The target is an AfsR/SARP family transcriptional regulator from Streptomyces, possibly a single domain of it. The site spans strands and short helices near its N-terminus and a stretch of loop and helix near its middle. The binder, a 67-residue minibinder, meets it with several strands and a C-terminal helix.

Target sequence: MRVADHQAVSRELVIAEGETVRVSDALTSDWQQAHDALAHPDWPHTPTLKADLELLQLPLLVDVDSPWVEEHQRTWDQRRFYALREAGEILLAGKRLREAVEIAESLVNWEPLDEPSHLLLISAHMKLGAAGRSTELYQEFRRRLRKELGVEPAFELAHVAALAG

Starting design: RFSLILTYRGKPYSVEFYKGEKDGRPMRFLKISRIDDDDDDDDDDSITIAFENEQSLRKVIMQLLLR

Co-folded model of the target and the binder:
């Protein structure tokens, strides 16, 4: 039997049809809302941006460990990472500095070697007047890059500071 | 913890997936529960669906993703 007995039957959300289950057409999910938002050609320049950013913090199907789900989760994680990074750059350009910091902090924790995310974080702190914090963040990133990849950052702290002035 | 948040006619529902058993048989479970911050009443507004195999579970998950 492909679908076992329901322990409780919902007449509105999920409809048992013999041995199969059909989800109501009136349902939407938070994932679908985020997916549809990113499909808008004007995103991230949309009125829903703030709500979209909250949804994009959520990984797909976090409690499902099936192998077939893993590729969907990986694809979604990559898409939302780049979407969040793009939105953070828009927030920085629009002087929404603390929001840009919040996004950039999550991005650098998520991908510690991603140079554009560190540039976003350091630039936002510099524009907030936190030059000491910006210097600390730059040196930590530089040290990590040298340790992991044997290279220097492609951007210079002095240039970031000059642009913040 | 919630794998998805659903909206049905303006009302939010949580979705959880877990493994367990029913009548001694291993099963996969999907639980959908009403999210209600102001309700201290009986929380009987939930549905649990048991699936005997991965294919049946996948069919329901794909309906949730391919709206």
């Amino acid at each position: 039997m492909r679908v076992a007995d329901h322990q409780a039957v919902s007449r509105e959300l999920v409809i048992a049809e013999g041995e199969t289950v059909r989800v109501s057409d009136a349902l939407t999910s938070d994932w679908q809302q985020a997916h549809d938002a990113l499909a808008h050609p004007d995103w991230p320049h949309t009125p829903t941006l703030k709500a979209d950013l909250e949804l994009l913090q959520l990984p797909l199907l976090v409690d499902v460990d099936s192998p077939w789900v893993e590729e969907h989760q990986r694809t979604w994680d990559q898409r939302r990472f780049y979407a969040l990074r793009e939105a953070g750059e828009i927030l920085l350009a629009g002087k929404r500095l603390r929001e840009a910091v919040e996004i950039a902090e999550s991005l650098v924790n998520w991908e510690p070697l991603d140079e554009p995310s560190h540039l976003l974080l350091i630039s936002a702190h510099m524009k907030l007047g936190a030059a000491g914090r910006s210097t600390e963040l730059y040196q930590e990133f530089r040290r990590r890059l040298r340790k992991e990849l044997g290279v220097e950052p492609a951007f210079e702290l002095a240039h970031v500071a000059a642009l913040a002035g | 913890r919630f794998s998805l948040i659903l909206t049905y006619r303006g009302k939010p529902y949580s979705v959880e997936f877990y493994k367990g058993e029913k009548d001694g048989r291993p099963m996969r479970f999907l639980k959908i529960s009403r999210i209600d911050d102001d309700d201290d009443d009986d929380d009987d507004d939930s549905i649990t669906i048991a699936f005997e195999n991965e294919q049946s579970l996948r069919k329901v998950i794909m309906q949730l993703l391919l709206r």

All structures and outcomes here are computed predictions, with no experimental check.

The first trial makes two changes to the binder, Leu4→Gln and Arg58→Lys. Leu4, in the first strand, rests against the target's Leu61, and Arg58, in the helix, lies on the target's Trp68. The variant is predicted to bind about as well as the starting design. Gln4 stays against target Leu61, reaches Leu60, and hydrogen bonds to Asp30 and the Leu61 backbone, while Lys58 still lies on Trp68. Lysine keeps arginine's long chain and positive charge, which may be why the pair is tolerated. Neither change is kept.

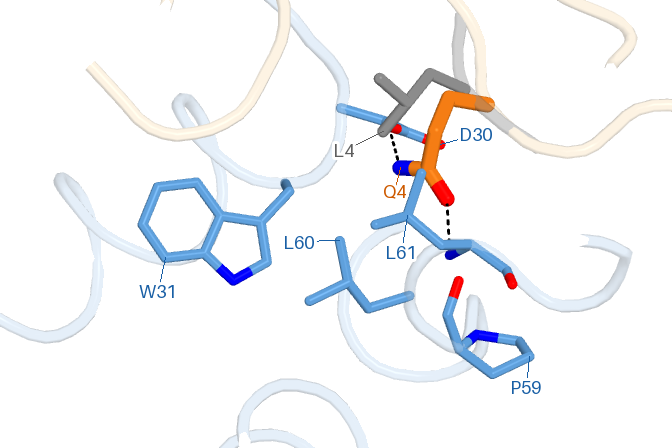
Leu4→Gln beside target Asp30, Trp31, Leu60 and Leu61, with the old side chain gray, the new one orange and the target's residues blue. The close-ups each come from a single predicted structure, whose polar contacts are dashed; a bond that most other predictions lack is treated as absent in the text.

The second trial is Glu52→Gly, at a binder loop residue that only grazes the target's Met1 and Arg2. With this change, the interaction is expected to stay much as it is. Gly52 has no lasting contact with the target, which suggests that the glutamate adds little. The starting design stays in place.

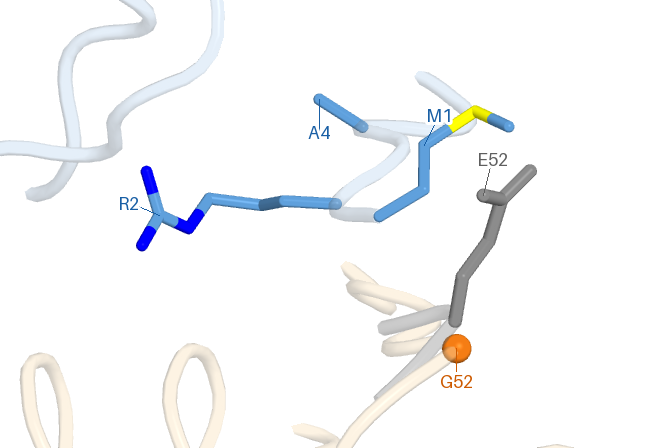
Glu52→Gly near target Met1, Arg2 and Ala4.

The third trial pairs Leu6→Asn with Arg58→Tyr. Leu6, in the first strand, sits against the target's Leu27 and Ser29, and Arg58 lies on its Trp68. Set against the best design so far, the variant is predicted to be far worse. It has no reliable placement on the target, so its contacts cannot be read. A polar amide may suit the greasy Leu27 poorly, and tyrosine removes the charge at 58, but either change could be responsible. Both are dropped.

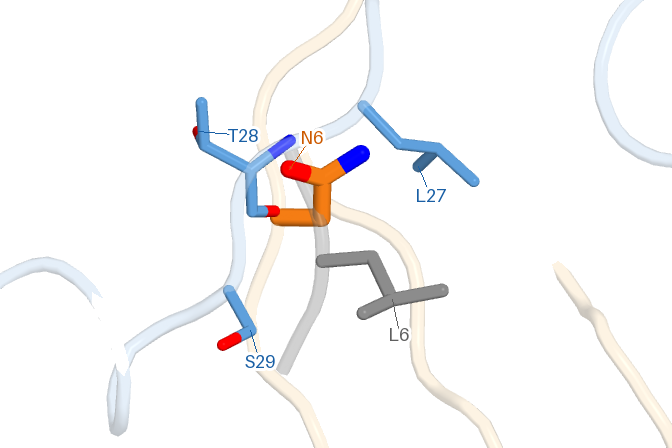
Leu6→Asn, laid onto the earlier design's pose, beside target Leu27, Thr28 and Ser29.

The fourth trial, Glu52→His, returns to the loop residue at the fringe of the target's Met1 and Arg2. If the binder takes on histidine here, its predicted engagement is preserved. His52 forms no persistent contact and is not kept. With glutamate, glycine and histidine faring alike, this position seems to lie outside the working interface.

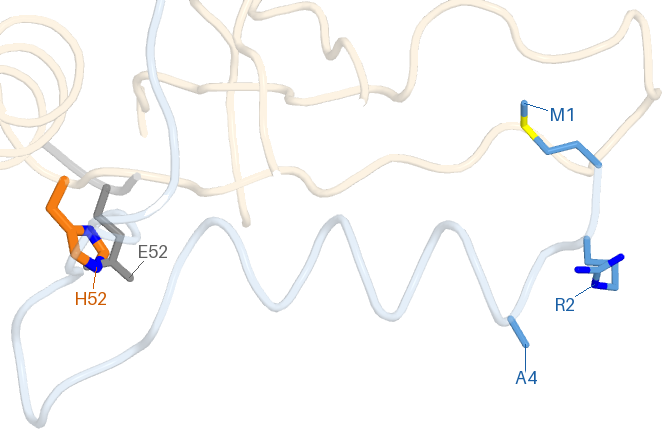
Glu52→His near target Met1, Arg2 and Ala4.

The fifth trial is Ser46→Asn, in the fourth strand, where the serine brushes the target's Ala8. The variant is predicted to bind about equally well. Asn46 finds no regular partner, so exchanging one small polar side chain for another probably makes little difference to the target. The serine stays.

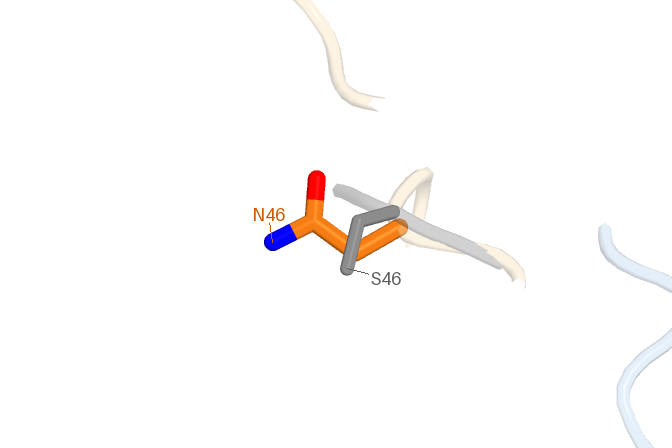
Ser46→Asn, with no target residue close enough to be drawn.

The sixth trial is Phe29→Asn, at a third-strand residue with no sustained target contact. When it is applied, predicted binding holds roughly level. Asn29 also stays clear of the target. Elsewhere, binder Thr48 gains a backbone hydrogen bond with target Ala4, while binder Lys22 comes near the like charge of target Arg2. These shifts bring no net gain, and the change is set aside.

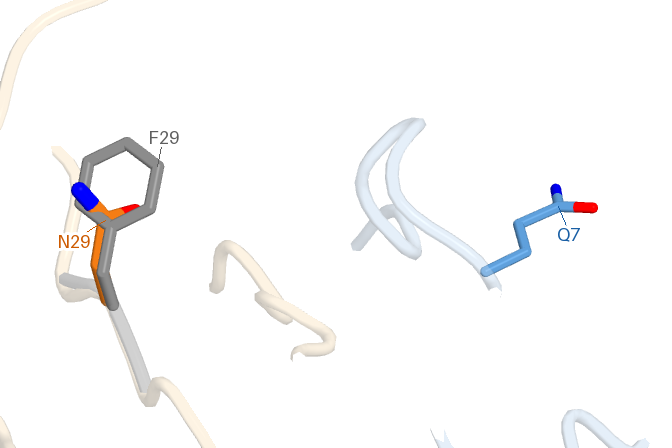
Phe29→Asn near target Gln7.

The seventh trial combines Ile47→Pro and Ile61→Phe. Ile47, in the fourth strand, covers the target's Val9 and Ser10, and the helix residue Ile61 touches its Trp68. Compared with the best design so far, the pair is predicted to be worse. Pro47 retains Ser10 but loses Val9. Phe61 spreads across target Leu61, Val64 and Trp68, while binder Glu54 no longer packs against Trp68. Proline lacks the backbone NH that strands use for pairing, and the larger ring may crowd its neighbours, though the two effects cannot be separated. Neither change is kept.

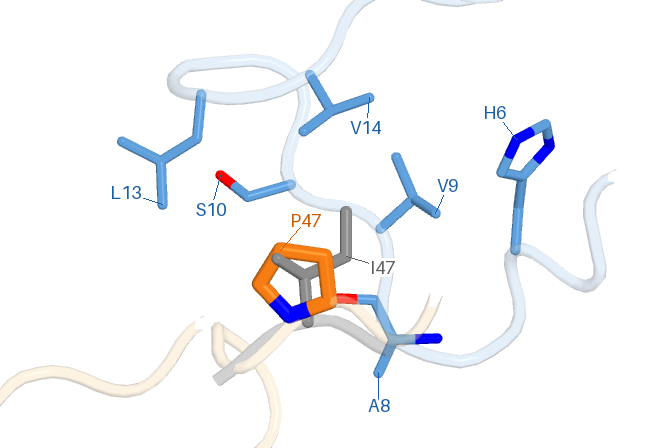
Ile47→Pro beside target Val9, Ser10, Leu13 and Val14.

The eighth trial is Arg1→His, at the binder's N-terminus, which lightly touches the target's Val62 and Asp63. With histidine, engagement will likely be preserved in the model. His1 makes only glancing contact with Asp63, so the arginine's charge appears to matter little at this stage. Arg1 remains.

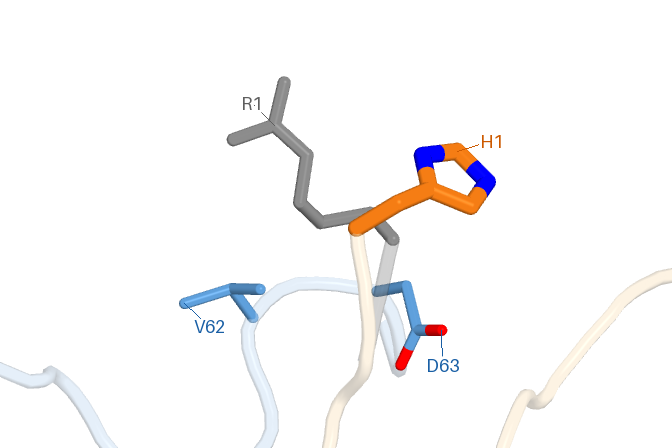
Arg1→His near target Val62 and Asp63.

The ninth trial is Ser3→Thr, in the first strand. The serine lies against the target's Leu61 and hydrogen bonds to the backbone of its Asp63. The variant is predicted to bind better. Thr3 keeps the Leu61 contact without that hydrogen bond. Elsewhere, binder Glu54 settles against target Ser66, and binder Arg67 leaves target Gln32. The contacts do not clearly explain the gain, but threonine's branched side chain favors strands and may steady this edge of the binder. Thr3 is carried forward in the new best design so far.

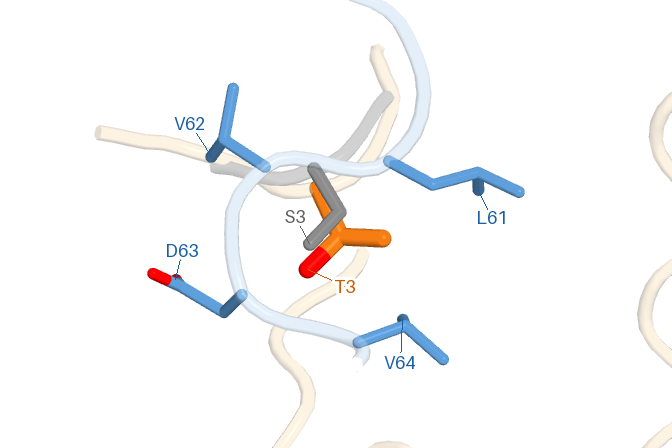
Ser3→Thr beside target Leu61, Val62, Asp63 and Val64.

The tenth trial joins Ile5→Val with Arg58→Asp. Ile5, in the first strand, packs against the target's Asp30 and hydrogen bonds to it through its backbone, while Arg58 lies on target Trp68. With both applied, the interaction is expected to weaken. Val5 keeps the isoleucine's contacts, but Asp58 leaves Trp68 and hydrogen bonds to target Ser66. Binder Arg28 and Glu54 lose their own bonds to that serine, and Glu54 ends up near the like-charged target Asp65. The disruption points toward the short, acidic Asp58, although it is not tested alone. Both changes are dropped.

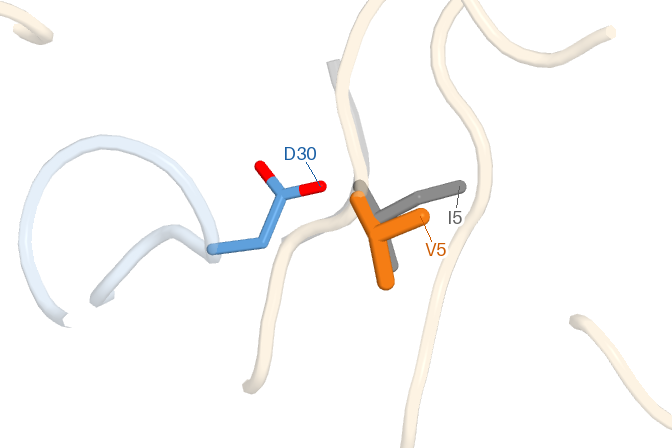
Ile5→Val beside target Asp30.

The eleventh trial makes Tyr8→Phe and Arg58→His. Tyr8, in the first strand, nestles among the target's Glu12, Leu13, Ala26 and Leu27 and hydrogen bonds to Glu12, while Arg58 rests on target Trp68. Against the best design so far, the variant is predicted to be far worse. Both new side chains keep their packing partners, but Phe8 has no hydroxyl for Glu12. Binder Lys19 also loses its salt bridge to target Asp65, and binder Leu4 moves from target Leu61 to Ser29. The missing hydroxyl and histidine's largely neutral ring could both contribute. Neither is kept.

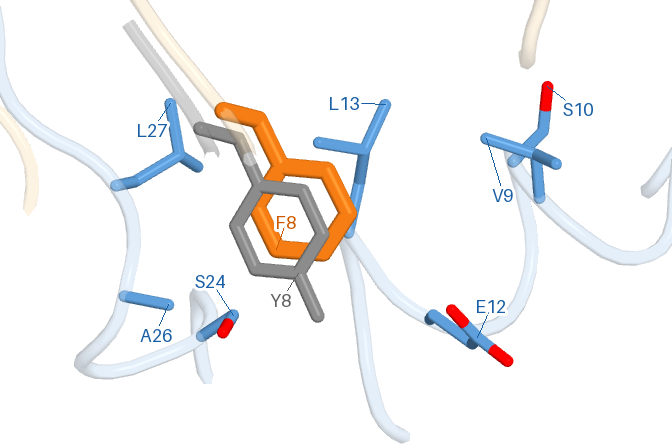
Tyr8→Phe beside target Glu12, Leu13, Ala26 and Leu27.

The twelfth trial pairs Tyr8→Phe with Ile49→Phe. Tyr8 again starts out hydrogen bonded to the target's Glu12, and Ile49, in the fourth strand, touches its Met1 and Val14. If the binder takes on both, its predicted engagement is impaired. Phe8 keeps its packing and adds target Ser24, but again lacks the hydrogen bond. Phe49 leaves Met1 and lies against target Val3, Val14 and Val21. Both variants carrying Phe8 lose ground, which suggests that the hydroxyl is useful, though neither isolates it. The pair is discarded.

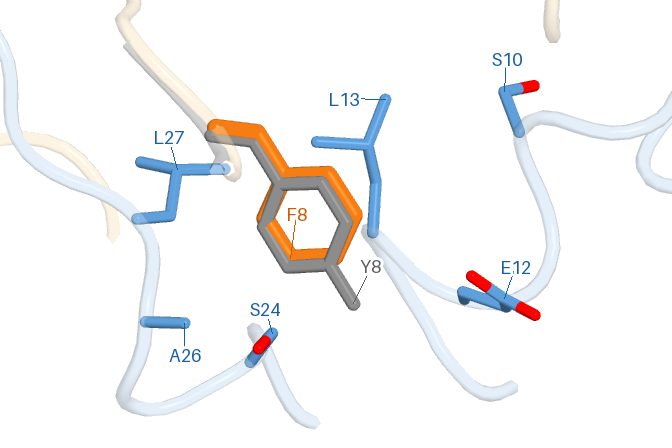
Tyr8→Phe beside target Glu12, Leu13, Ser24, Ala26 and Leu27.

The thirteenth trial is Lys59→Arg, at a helix residue that just reaches the target's Thr20. The variant is predicted to bind less well. Arg59 has no stable target contact, while binder Phe17 loses touch with target Asp63 and binder Glu54 no longer packs against target Ser66. The local contacts do not explain why so conservative a change costs anything. Lys59 stays.

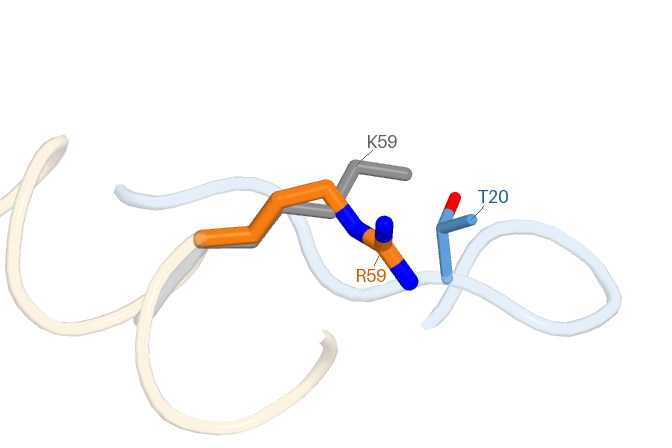
Lys59→Arg near target Thr20.

The fourteenth trial makes Leu65→Ala and Leu66→Lys. Leu65, at the end of the helix, packs against the target's Trp31, Leu60 and Leu61, and Leu66, just beyond it, skims Trp31 and Gln32. With these applied, the interaction is expected to strengthen. Ala65 keeps Trp31, and its backbone hydrogen bonds to target Ser29. Lys66 lies along target Leu27 and Gln32 and hydrogen bonds to the Ser24 backbone. Binder Thr3 also gains a backbone bond with target Leu61, and binder Thr7 a hydrogen bond to target Gln33. The smaller alanine may let the helix end sit closer while the lysine reaches a polar partner, but the credit belongs to the pair. Both are carried forward.

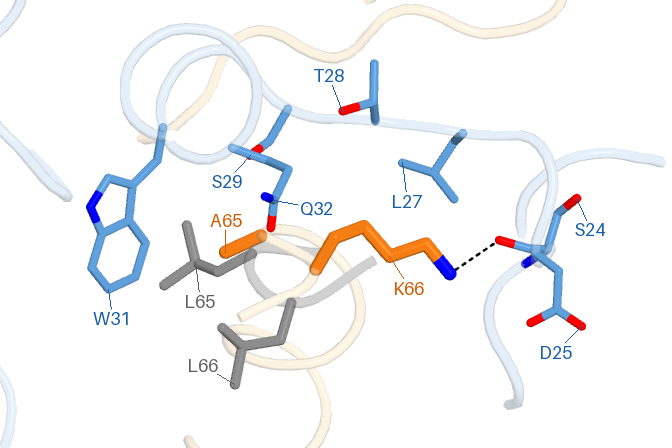
Leu65→Ala and Leu66→Lys beside target Ser24, Leu27, Ser29, Trp31 and Gln32.

The fifteenth trial is Arg58→Glu alone, where the arginine lies on the target's Trp68. Relative to the best design so far, it is predicted to be far worse. Glu58 still touches Trp68, but the newly gained hydrogen bonds of binder Thr3 and Thr7 disappear, as does the packing of binder Phe17 against target Asp65. Touching the tryptophan is evidently not enough. A cation can interact favorably with an indole ring, and this region of the target is acidic, so charge is a plausible cause. That fits the earlier variants, among which only the one with Lys58 holds level. Arg58 stays.

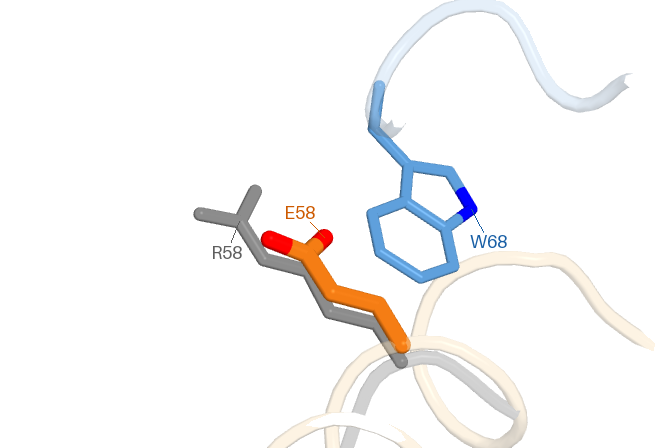
Arg58→Glu beside target Trp68.

The sixteenth trial combines Leu4→Phe and Ser56→His. Leu4 rests against the target's Leu61, and Ser56, in the helix, against its Met1. If the binder takes on both, its predicted engagement is severely impaired. The variant settles into no dependable position on the target. Each change puts a bulky ring at an existing contact, so crowding is possible at either. Neither is kept.

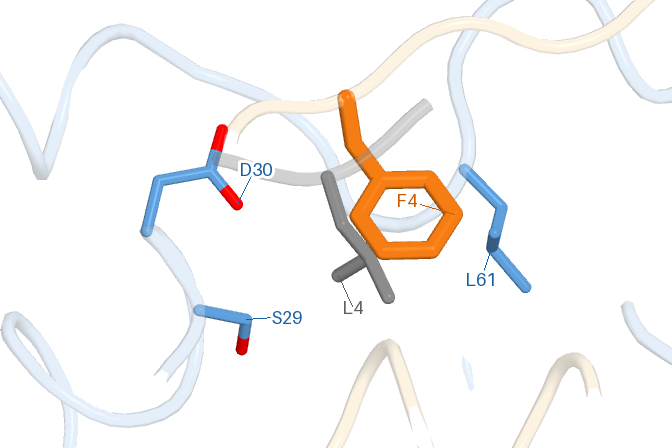
Leu4→Phe beside target Ser29, Asp30 and Leu61.

The best design overall carries Ser3→Thr, Leu65→Ala and Leu66→Lys. It is predicted to bind far better than the starting design, with a confidently modelled interface.

Final design: RFTLILTYRGKPYSVEFYKGEKDGRPMRFLKISRIDDDDDDDDDDSITIAFENEQSLRKVIMQLAKR

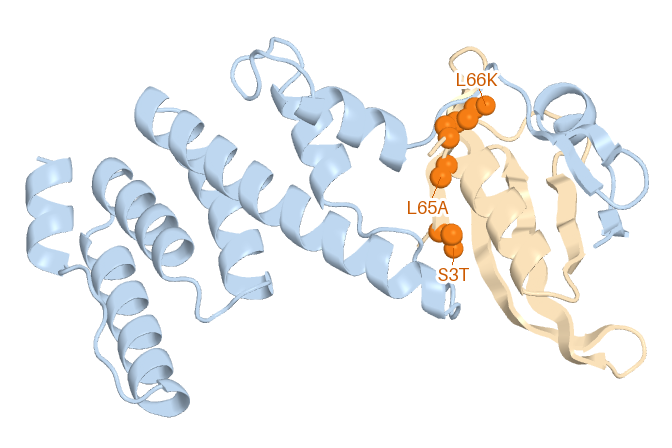
The whole final complex, with the target pale blue, the binder pale orange and the side chains that differ from the start as orange spheres.

The predictions favor a binder anchored by backbone hydrogen bonds. Binder Thr3, Ile5 and Thr7 pair with target Leu61, Asp30 and Thr28, and binder Thr48 and Ala50 with target Ala4 and Arg2. In the first strand, threonine is preferred to serine at 3. Leu6 and Tyr8, which cover target Leu27 and its neighbours, look worth keeping, as do the aliphatic Ile47 and Ile49 facing the target's N-terminal region.

On the helix, the predictions favor a long, positive side chain at 58 against target Trp68, with binder Glu54, Ile61 and Met62 around the same ring. Nearby, binder Lys19 and Arg28 answer the charge of target Asp65. At the helix end, a small residue at 65 against target Trp31 is favored together with lysine at 66. Binder positions 1, 29, 46 and 52 tolerate the changes tried but gain nothing.

The clearest thing to avoid is an acidic residue at 58, and arginine at 59 is also disfavored. On the weaker evidence of paired changes, the predictions also argue against asparagine at 6, losing the hydroxyl at 8, proline at 47, and rings at 4, 49, 56, 58 or 61.